# Substitutions in a nanobody against ribosomal protein uS17

The surface this nanobody covered was mostly β-strand, where hydrophobic side chains lay among charged ones and exposed backbone offered hydrogen bonds. It belonged to the small ribosomal subunit protein uS17 from the Patescibacteria group.

Target sequence: MTTTNSSKRTDVRRSLIGTVTSNAMAKTIVVRVERMVQHPKYGKTYMVSKKYKAHDAEGKARLGDVVEIQETRPLSADKRWRYIKTITENK

Starting nanobody: QVQLQESGGGLVQAGGSLRLSCAASGSIFSLAYMGWYRQAPGKQREFVAISILKKAYYAGSVKGRFTISRDNAKNTVYLQMNSLEPEDTAVYYCNVYDQGLKYWGQGTQVTVSA

Residues are numbered sequentially along each chain, without an antibody numbering scheme. Every structure and every effect on binding described here was computed, and none was measured. At each step, substitutions were made in the parent, the best design up to that point, and the variant was compared with it.

## Step 1: S30P, Y58K and Y97D

The binder's Ser30, in CDR1, hydrogen-bonded to the backbone of target Met36, and its Tyr58, in CDR2, grazed target Thr88. In CDR3, Tyr97 lay against the target's Ser15, Ile17 and Glu68 and hydrogen-bonded to that glutamate.

With these three substitutions, predicted affinity slipped. No reliable pose emerged, but aspartate may have been a poor neighbor for the negatively charged Glu68.

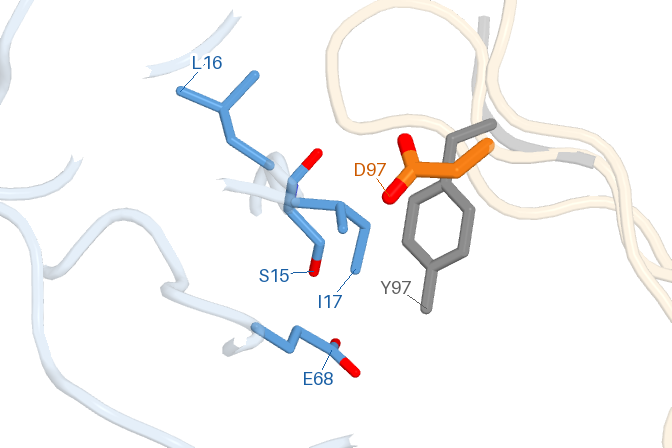
Y97D laid onto the parent's pose near target Ser15, Ile17 and Glu68, with the old side chain gray, the new one orange and target residues blue. These views use one predicted model apiece and draw its polar contacts as dashes; the description keeps to bonds found in a majority of the models.

## Step 2: Y33F, L53W and K102R

Tyr33 in CDR1 rested on target Ile17 and hydrogen-bonded to the backbone of Ile17 and Glu34. Leu53 in CDR2 contacted the target's Glu34, Met36 and Met47, while Lys102 in CDR3 touched target Ser15 and formed a salt bridge with Glu68.

The changes probably left the binder holding less tightly, according to the prediction. Its placement was uncertain, so the missing hydroxyl, the bulky tryptophan and the reshaped positive charge all remained possible causes.

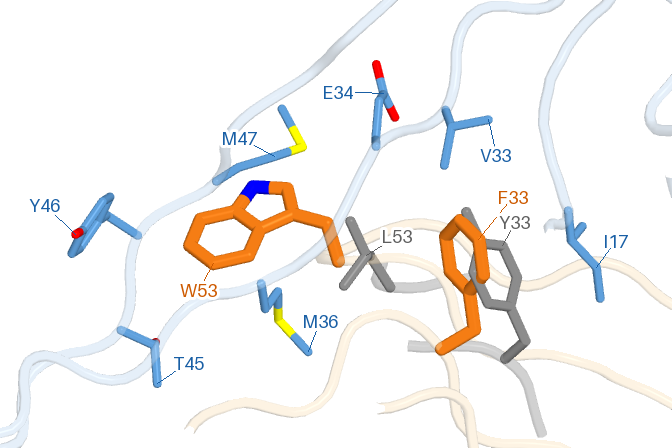
L53W and Y33F near target Ile17, Glu34, Met36 and Met47.

## Step 3: Y33L, K102T and Y103W

The binder's Tyr33 and Lys102 held target Ile17, Glu34, Ser15 and Glu68 between them. Tyr103, in CDR3, had no consistent contact.

This combination was predicted to reduce affinity relative to the parent, and it gave no dependable pose. Leucine could not supply tyrosine's hydrogen bonds, nor threonine a salt bridge, and either loss might have mattered.

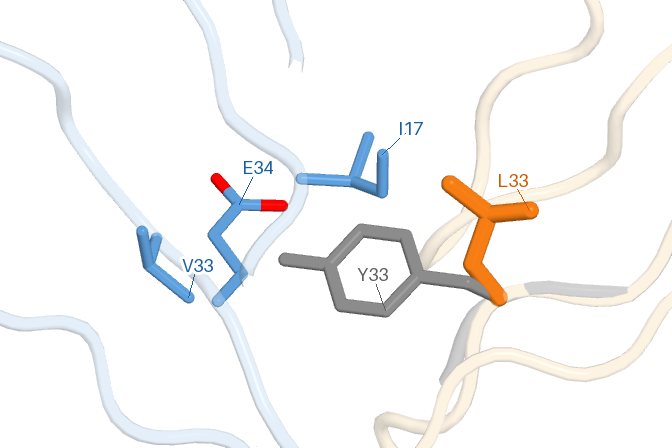
Y33L laid onto the parent's pose near target Ile17 and Glu34.

## Step 4: K102Y

Here only the binder's Lys102, the charged partner of target Glu68, was replaced.

When tyrosine took its place, computed affinity fell. The variant could not be placed with confidence, but this lone substitution suggested that a flexible, positive side chain suited the spot better than a neutral ring.

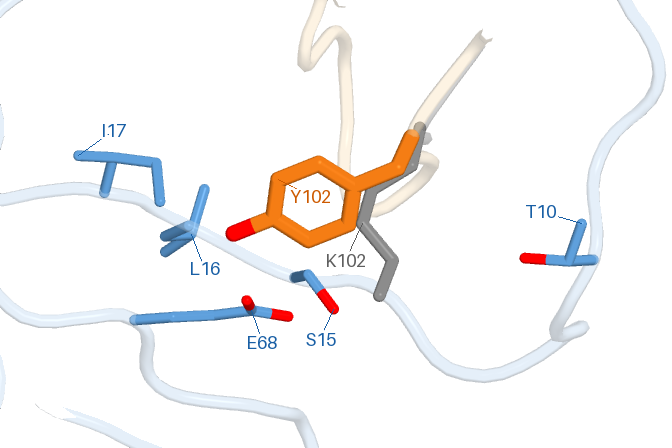
K102Y laid onto the parent's pose near target Ser15, Ile17 and Glu68.

## Step 5: F29I and Y33N

Both positions lay in CDR1. Phe29 only brushed target Arg35, whereas Tyr33 covered target Ile17 and bonded to the backbone there and at Glu34.

The pair was expected to leave the binder gripping more tightly, and the variant became the parent. Ile29 reached target Val37, and binder Ser30 settled against Met36. Asn33 made only faint contact with Ile17 and Glu34. Better CDR1 packing may have outweighed the lost hydrogen bonds, though neither substitution was tested alone.

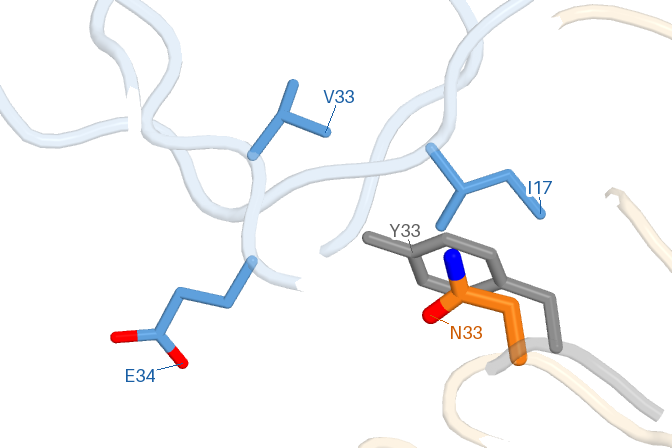
Y33N near target Ile17, Val33 and Glu34.

## Step 6: L53F, Q99L and K102N

The binder's Leu53 lay across the target's Glu34, Arg35, Met36 and Met47. In CDR3, Gln99 made a backbone hydrogen bond to target Arg14, and Lys102 paired with Glu68.

These substitutions were predicted to reduce affinity sharply, and no trustworthy pose was found. Losing the salt bridge plausibly contributed, as in step 4, and a ring at position 53 may have added crowding.

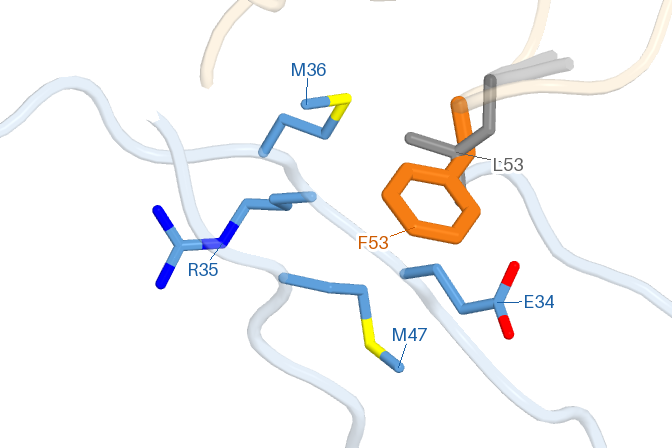
L53F near target Glu34, Arg35, Met36 and Met47.

## Step 7: Y97E

The binder's Tyr97 spanned target Ser15 and Ile17 and hydrogen-bonded to Glu68.

With glutamate there, modelled affinity dropped. Glu97 hardly reached Ser15 and Ile17, and the binder shifted. Its Leu31 gained contact with target Met36, but Ile29, Ser30 and Ile52 lost their hold on Val37, Met36 and Val66, respectively. Trading a ring for a negative charge near Glu68 probably unsettled the wider interface.

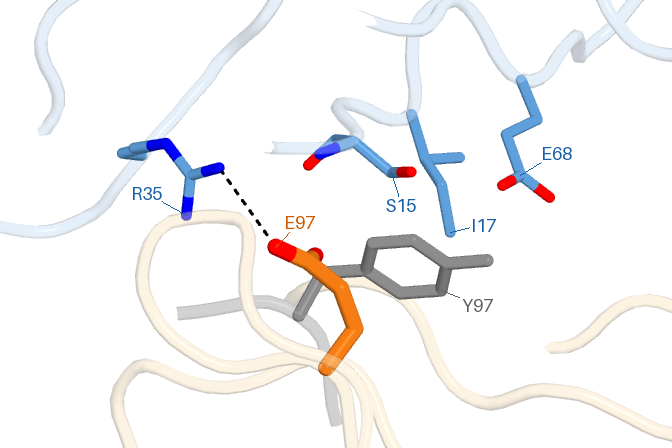
Y97E near target Ser15, Ile17 and Glu68.

## Step 8: I29L, I52E and G100P

The binder's Ile29 touched target Val37, and Ile52 in CDR2 sat on target Ile17 and Val66. Gly100 in CDR3 shared a backbone-to-backbone hydrogen bond with target Ser15.

The prediction had this variant binding far less tightly, with no credible pose. Glutamate would bring charge onto a hydrophobic patch, and proline lacks a backbone amide hydrogen, so either could have been responsible.

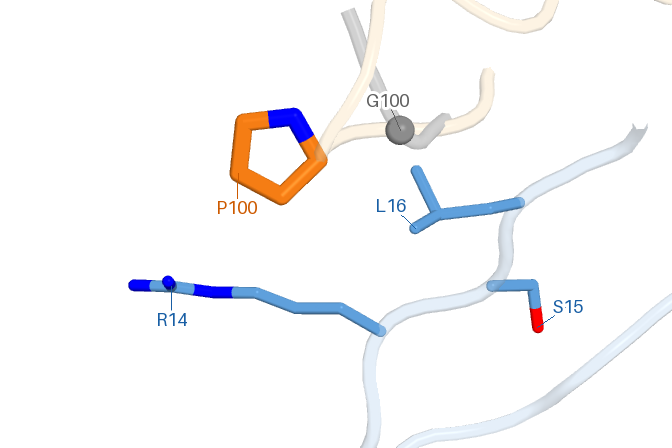
G100P near target Arg14, Ser15 and Leu16.

## Step 9: I29L, S30N and L53G

The binder's Ile29 and Ser30 rested on target Val37 and Met36, respectively. Leu53 covered the target's Glu34 to Met36, along with Met47.

Compared with the parent, this set was predicted to enhance affinity, and it was carried forward. The binder moved: Leu29 skimmed Met36, Asn30 met Arg35, and framework residue Asn72 reached Met36. Gly53 kept only slight contact with Glu34 and Met47. Removing its side chain may have allowed a better seating, but the three effects could not be separated.

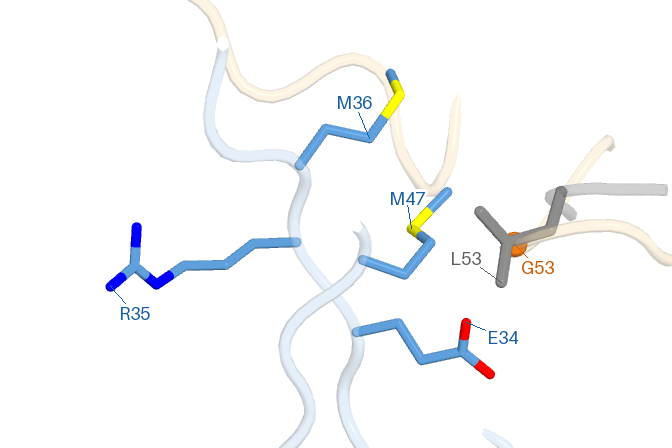
L53G near target Glu34, Arg35, Met36 and Met47.

## Step 10: N33S

In the new parent, binder Asn33 lay against target Ile17.

On shortening it to serine, predicted affinity declined. Ser33 scarcely reached Ile17, while binder Ala32 lost contact with target Arg35 and Tyr97 with target Leu16. Serine was probably too small to fill this space and support its neighbors.

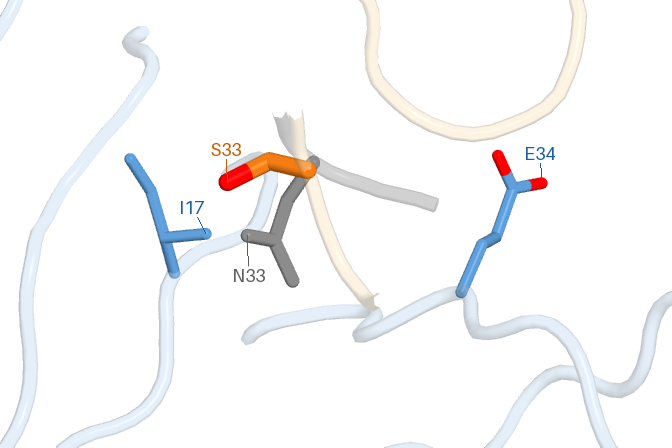
N33S near target Ile17 and Glu34.

## Step 11: Y97F and G100E

The binder's Tyr97 covered the target's Ser15, Leu16, Ile17 and Glu68, hydrogen-bonding to the last. Gly100 bonded to the backbone of Ser15.

Together, the substitutions were expected to loosen binding. Phe97 kept Ser15 and Ile17 but lost Leu16 and Glu68. Glu100 retained the backbone bond, touched Leu16 and formed a salt bridge with target Arg14. Binder Ile50 gained contact with Ile17 as Asn33 lost it. The new salt bridge apparently could not offset the missing hydroxyl, the loss of glycine, or both.

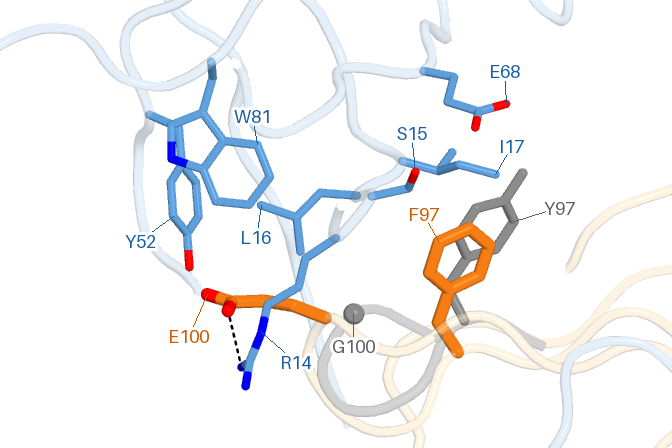
G100E and Y97F near target Arg14, Ser15, Leu16, Ile17 and Glu68.

## Step 12: G100Q

The binder's Gly100, which met target Ser15 backbone to backbone, was now changed alone.

Glutamine was predicted to reduce affinity greatly. It kept the hydrogen bond and added contact with target Arg14 and Leu16, yet the pose shifted and binder Asn30 left target Arg35. The loop may have needed glycine's small size or flexibility, a cost that the salt bridge in step 11 perhaps softened.

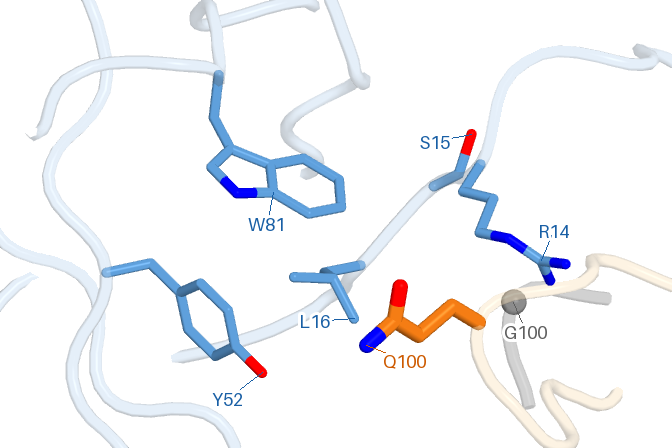
G100Q near target Arg14, Ser15 and Leu16.

## Step 13: A32I, G53S and Y97P

Ala32 in CDR1 sat against target Arg35, and binder Gly53 lay just within reach of target Glu34 and Met47. Tyr97 bridged the target's Ser15 to Ile17 stretch and Glu68.

With all three replaced, computed affinity plunged, and the pose was unresolved. Proline removed tyrosine's ring and hydroxyl, a likely cost, while the other substitutions added bulk close to the target.

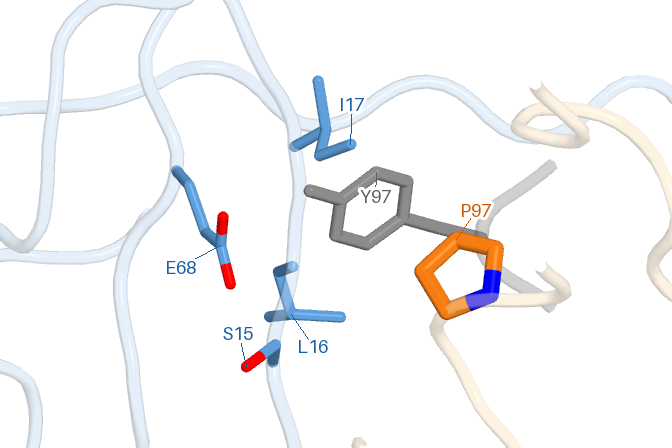
Y97P near target Ser15, Leu16, Ile17 and Glu68.

## Step 14: A32V, Y57S and Y58N

The binder's Ala32 touched target Arg35. In CDR2, Tyr57 lay on target Val66 and Thr88, and Tyr58 brushed Thr88.

The model suggested that this variant would bind much less tightly. Val32 spread over the target's Glu34 to Met36, Ser57 kept only Thr88, and Asn58 remained marginal. The binder shifted, its Ile52 gaining Ile17 while Asn30 lost Arg35 and Tyr97 lost Leu16. Uncovering Val66 or crowding position 32 could explain the result.

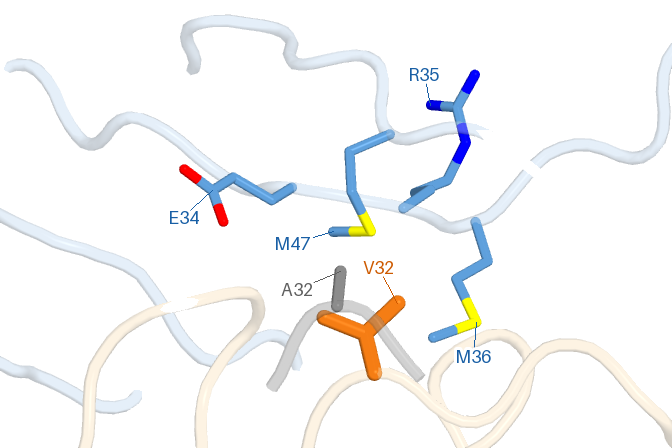
A32V near target Glu34, Arg35, Met36 and Met47.

## Step 15: Y57R

The binder's Tyr57, resting on target Val66 and Thr88, was the only residue changed.

Arginine was predicted to enhance affinity, and this variant became the parent. Arg57 preserved both contacts and added a hydrogen bond to the backbone of target Gly64, while binder Ile52 gained contact with target Ile17. Arginine's long stem probably stood in for the ring while its tip reached a backbone carbonyl.

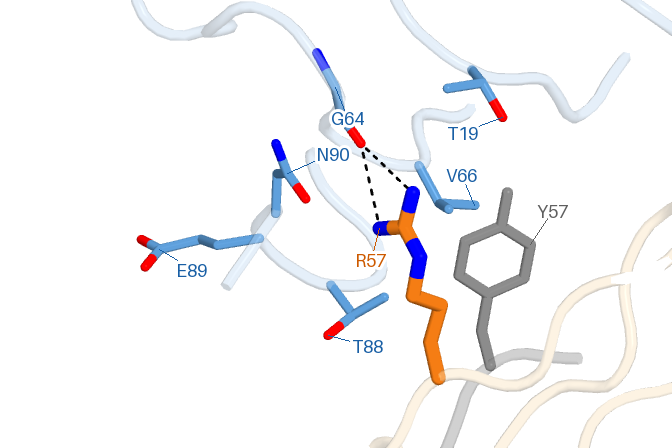
Y57R near target Gly64, Val66 and Thr88.

## Step 16: L31V, G53L and Y97N

Leu31 in CDR1 grazed target Met36, as binder Gly53 did target Glu34 and Met47. Tyr97 still covered Ser15 to Ile17 and bonded to Glu68.

After these substitutions, modelled affinity fell steeply. Val31 stayed peripheral, Leu53 recovered its earlier contacts, and Asn97 made only a hydrogen bond to the Ser15 backbone. In a shifted pose, binder Ile50 replaced Ile52 against Ile17, Gln99 bonded to target Arg14, and Ala32 left Glu34. Losing tyrosine likely hurt, and the restored leucine may have contributed.

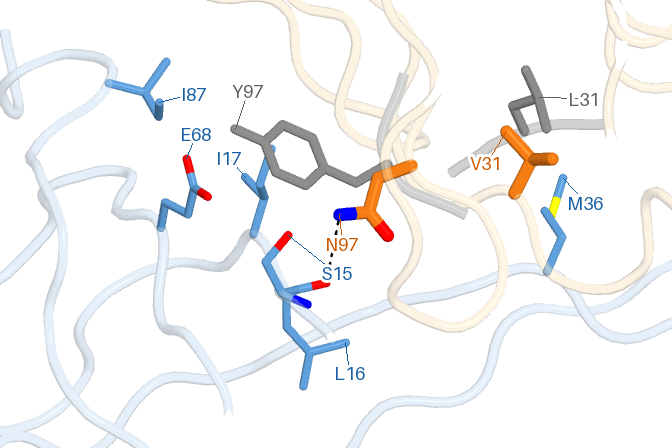
Y97N and L31V near target Ser15, Ile17, Met36 and Glu68.

## Step 17: R57E and L101W

The binder's Arg57 engaged target Gly64, Val66 and Thr88. Leu101 in CDR3 lightly touched target Val12 and Ser15.

This pair was expected to leave binding far weaker. Glu57 retained only Thr88, while Trp101 lay against the target's Arg9, Asp11, Arg13 and Arg14. The binder moved, and its Ala32 lost target Glu34. Glutamate could not donate arginine's hydrogen bond, and tryptophan may have drawn CDR3 out of position.

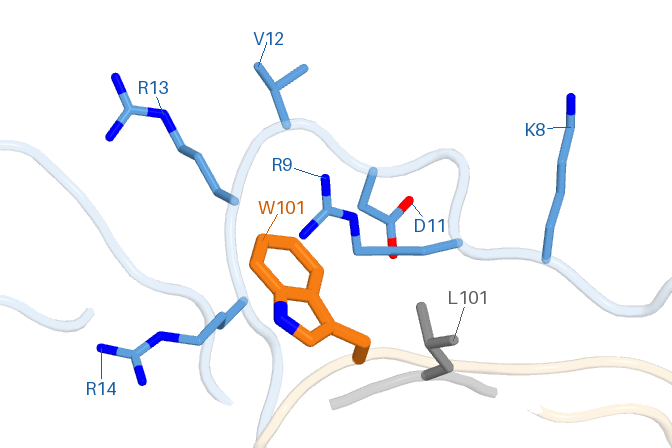
L101W near target Arg9, Asp11, Arg13 and Arg14.

## Step 18: N30S and N33Y

The binder's Asn30 now rested on target Met36, and Asn33 on target Ile17. Both substitutions restored starting residues.

The reversion was predicted to reduce affinity substantially. Ser30 touched Arg35 and bonded to the Met36 backbone. Tyr33 regained its backbone hydrogen bonds and contacted the target's Ile17, Gly18 and Glu34, while binder Ile52 lost Ile17. Tyrosine may have displaced Ile52, but the contacts did not explain so large a decline.

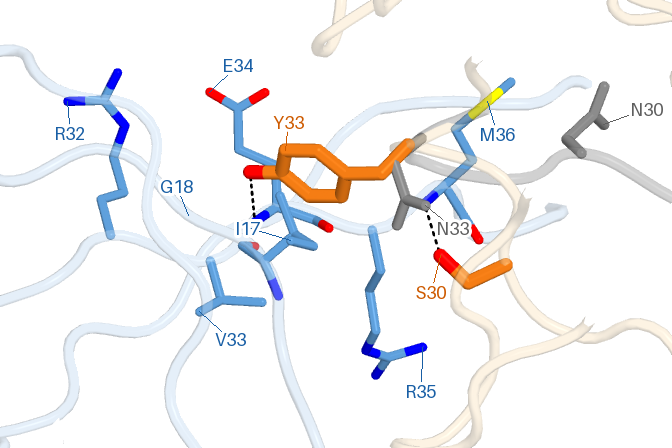
N33Y and N30S near target Ile17, Glu34, Arg35 and Met36, with the parent laid onto the new pose.

## The resulting design

The best design came from step 15 and carried F29L, S30N, Y33N, L53G and Y57R. It was predicted to bind far better than the starting nanobody, with moderate confidence in the modelled interface.

Final nanobody: QVQLQESGGGLVQAGGSLRLSCAASGSILNLANMGWYRQAPGKQREFVAISIGKKARYAGSVKGRFTISRDNAKNTVYLQMNSLEPEDTAVYYCNVYDQGLKYWGQGTQVTVSA

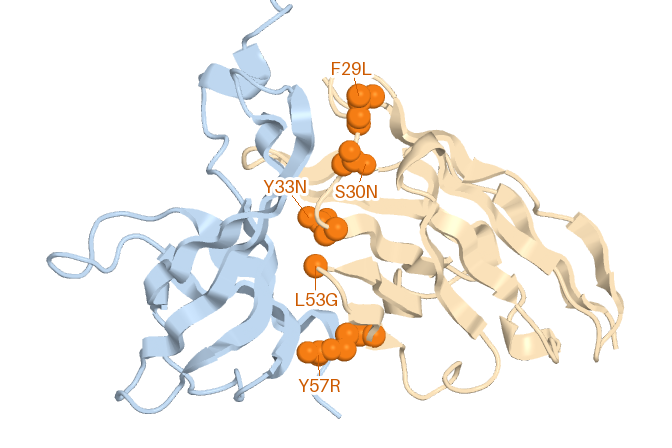
The final complex, with the target pale blue, the binder pale orange and side chains that differ from the start as orange spheres.

## What this target wants from a binder

Around the target's Ser15 to Ile17 and Glu68, the predictions favored three CDR3 residues. Tyr97 supplied a ring and a hydrogen bond, Gly100 paired with the backbone, and Lys102 formed a salt bridge. A single substitution at each lowered predicted affinity.

The target's Ile17, Val66, Ile87 and Thr88 offered packing for binder Ile52 and framework Phe47, although Phe47 was never varied. At position 57, the predictions preferred arginine, long enough to cover Val66 and able to donate a hydrogen bond to Gly64.

Beside Ile17 and the target's Glu34 to Met36, the favored binder residues were compact: Asn30, Ala32, Asn33 and Gly53. That evidence came mostly from combined substitutions, though serine alone at position 33 appeared too small.

The predictions argued against an acidic residue at binder position 97, losing the charge at 102 and adding a side chain at 100. Less certainly, they disfavored acids at 52 and 57 and bulk at 32 and 53. Extra local contacts often failed to improve predicted binding when the rest of the binder shifted or lost contacts of its own.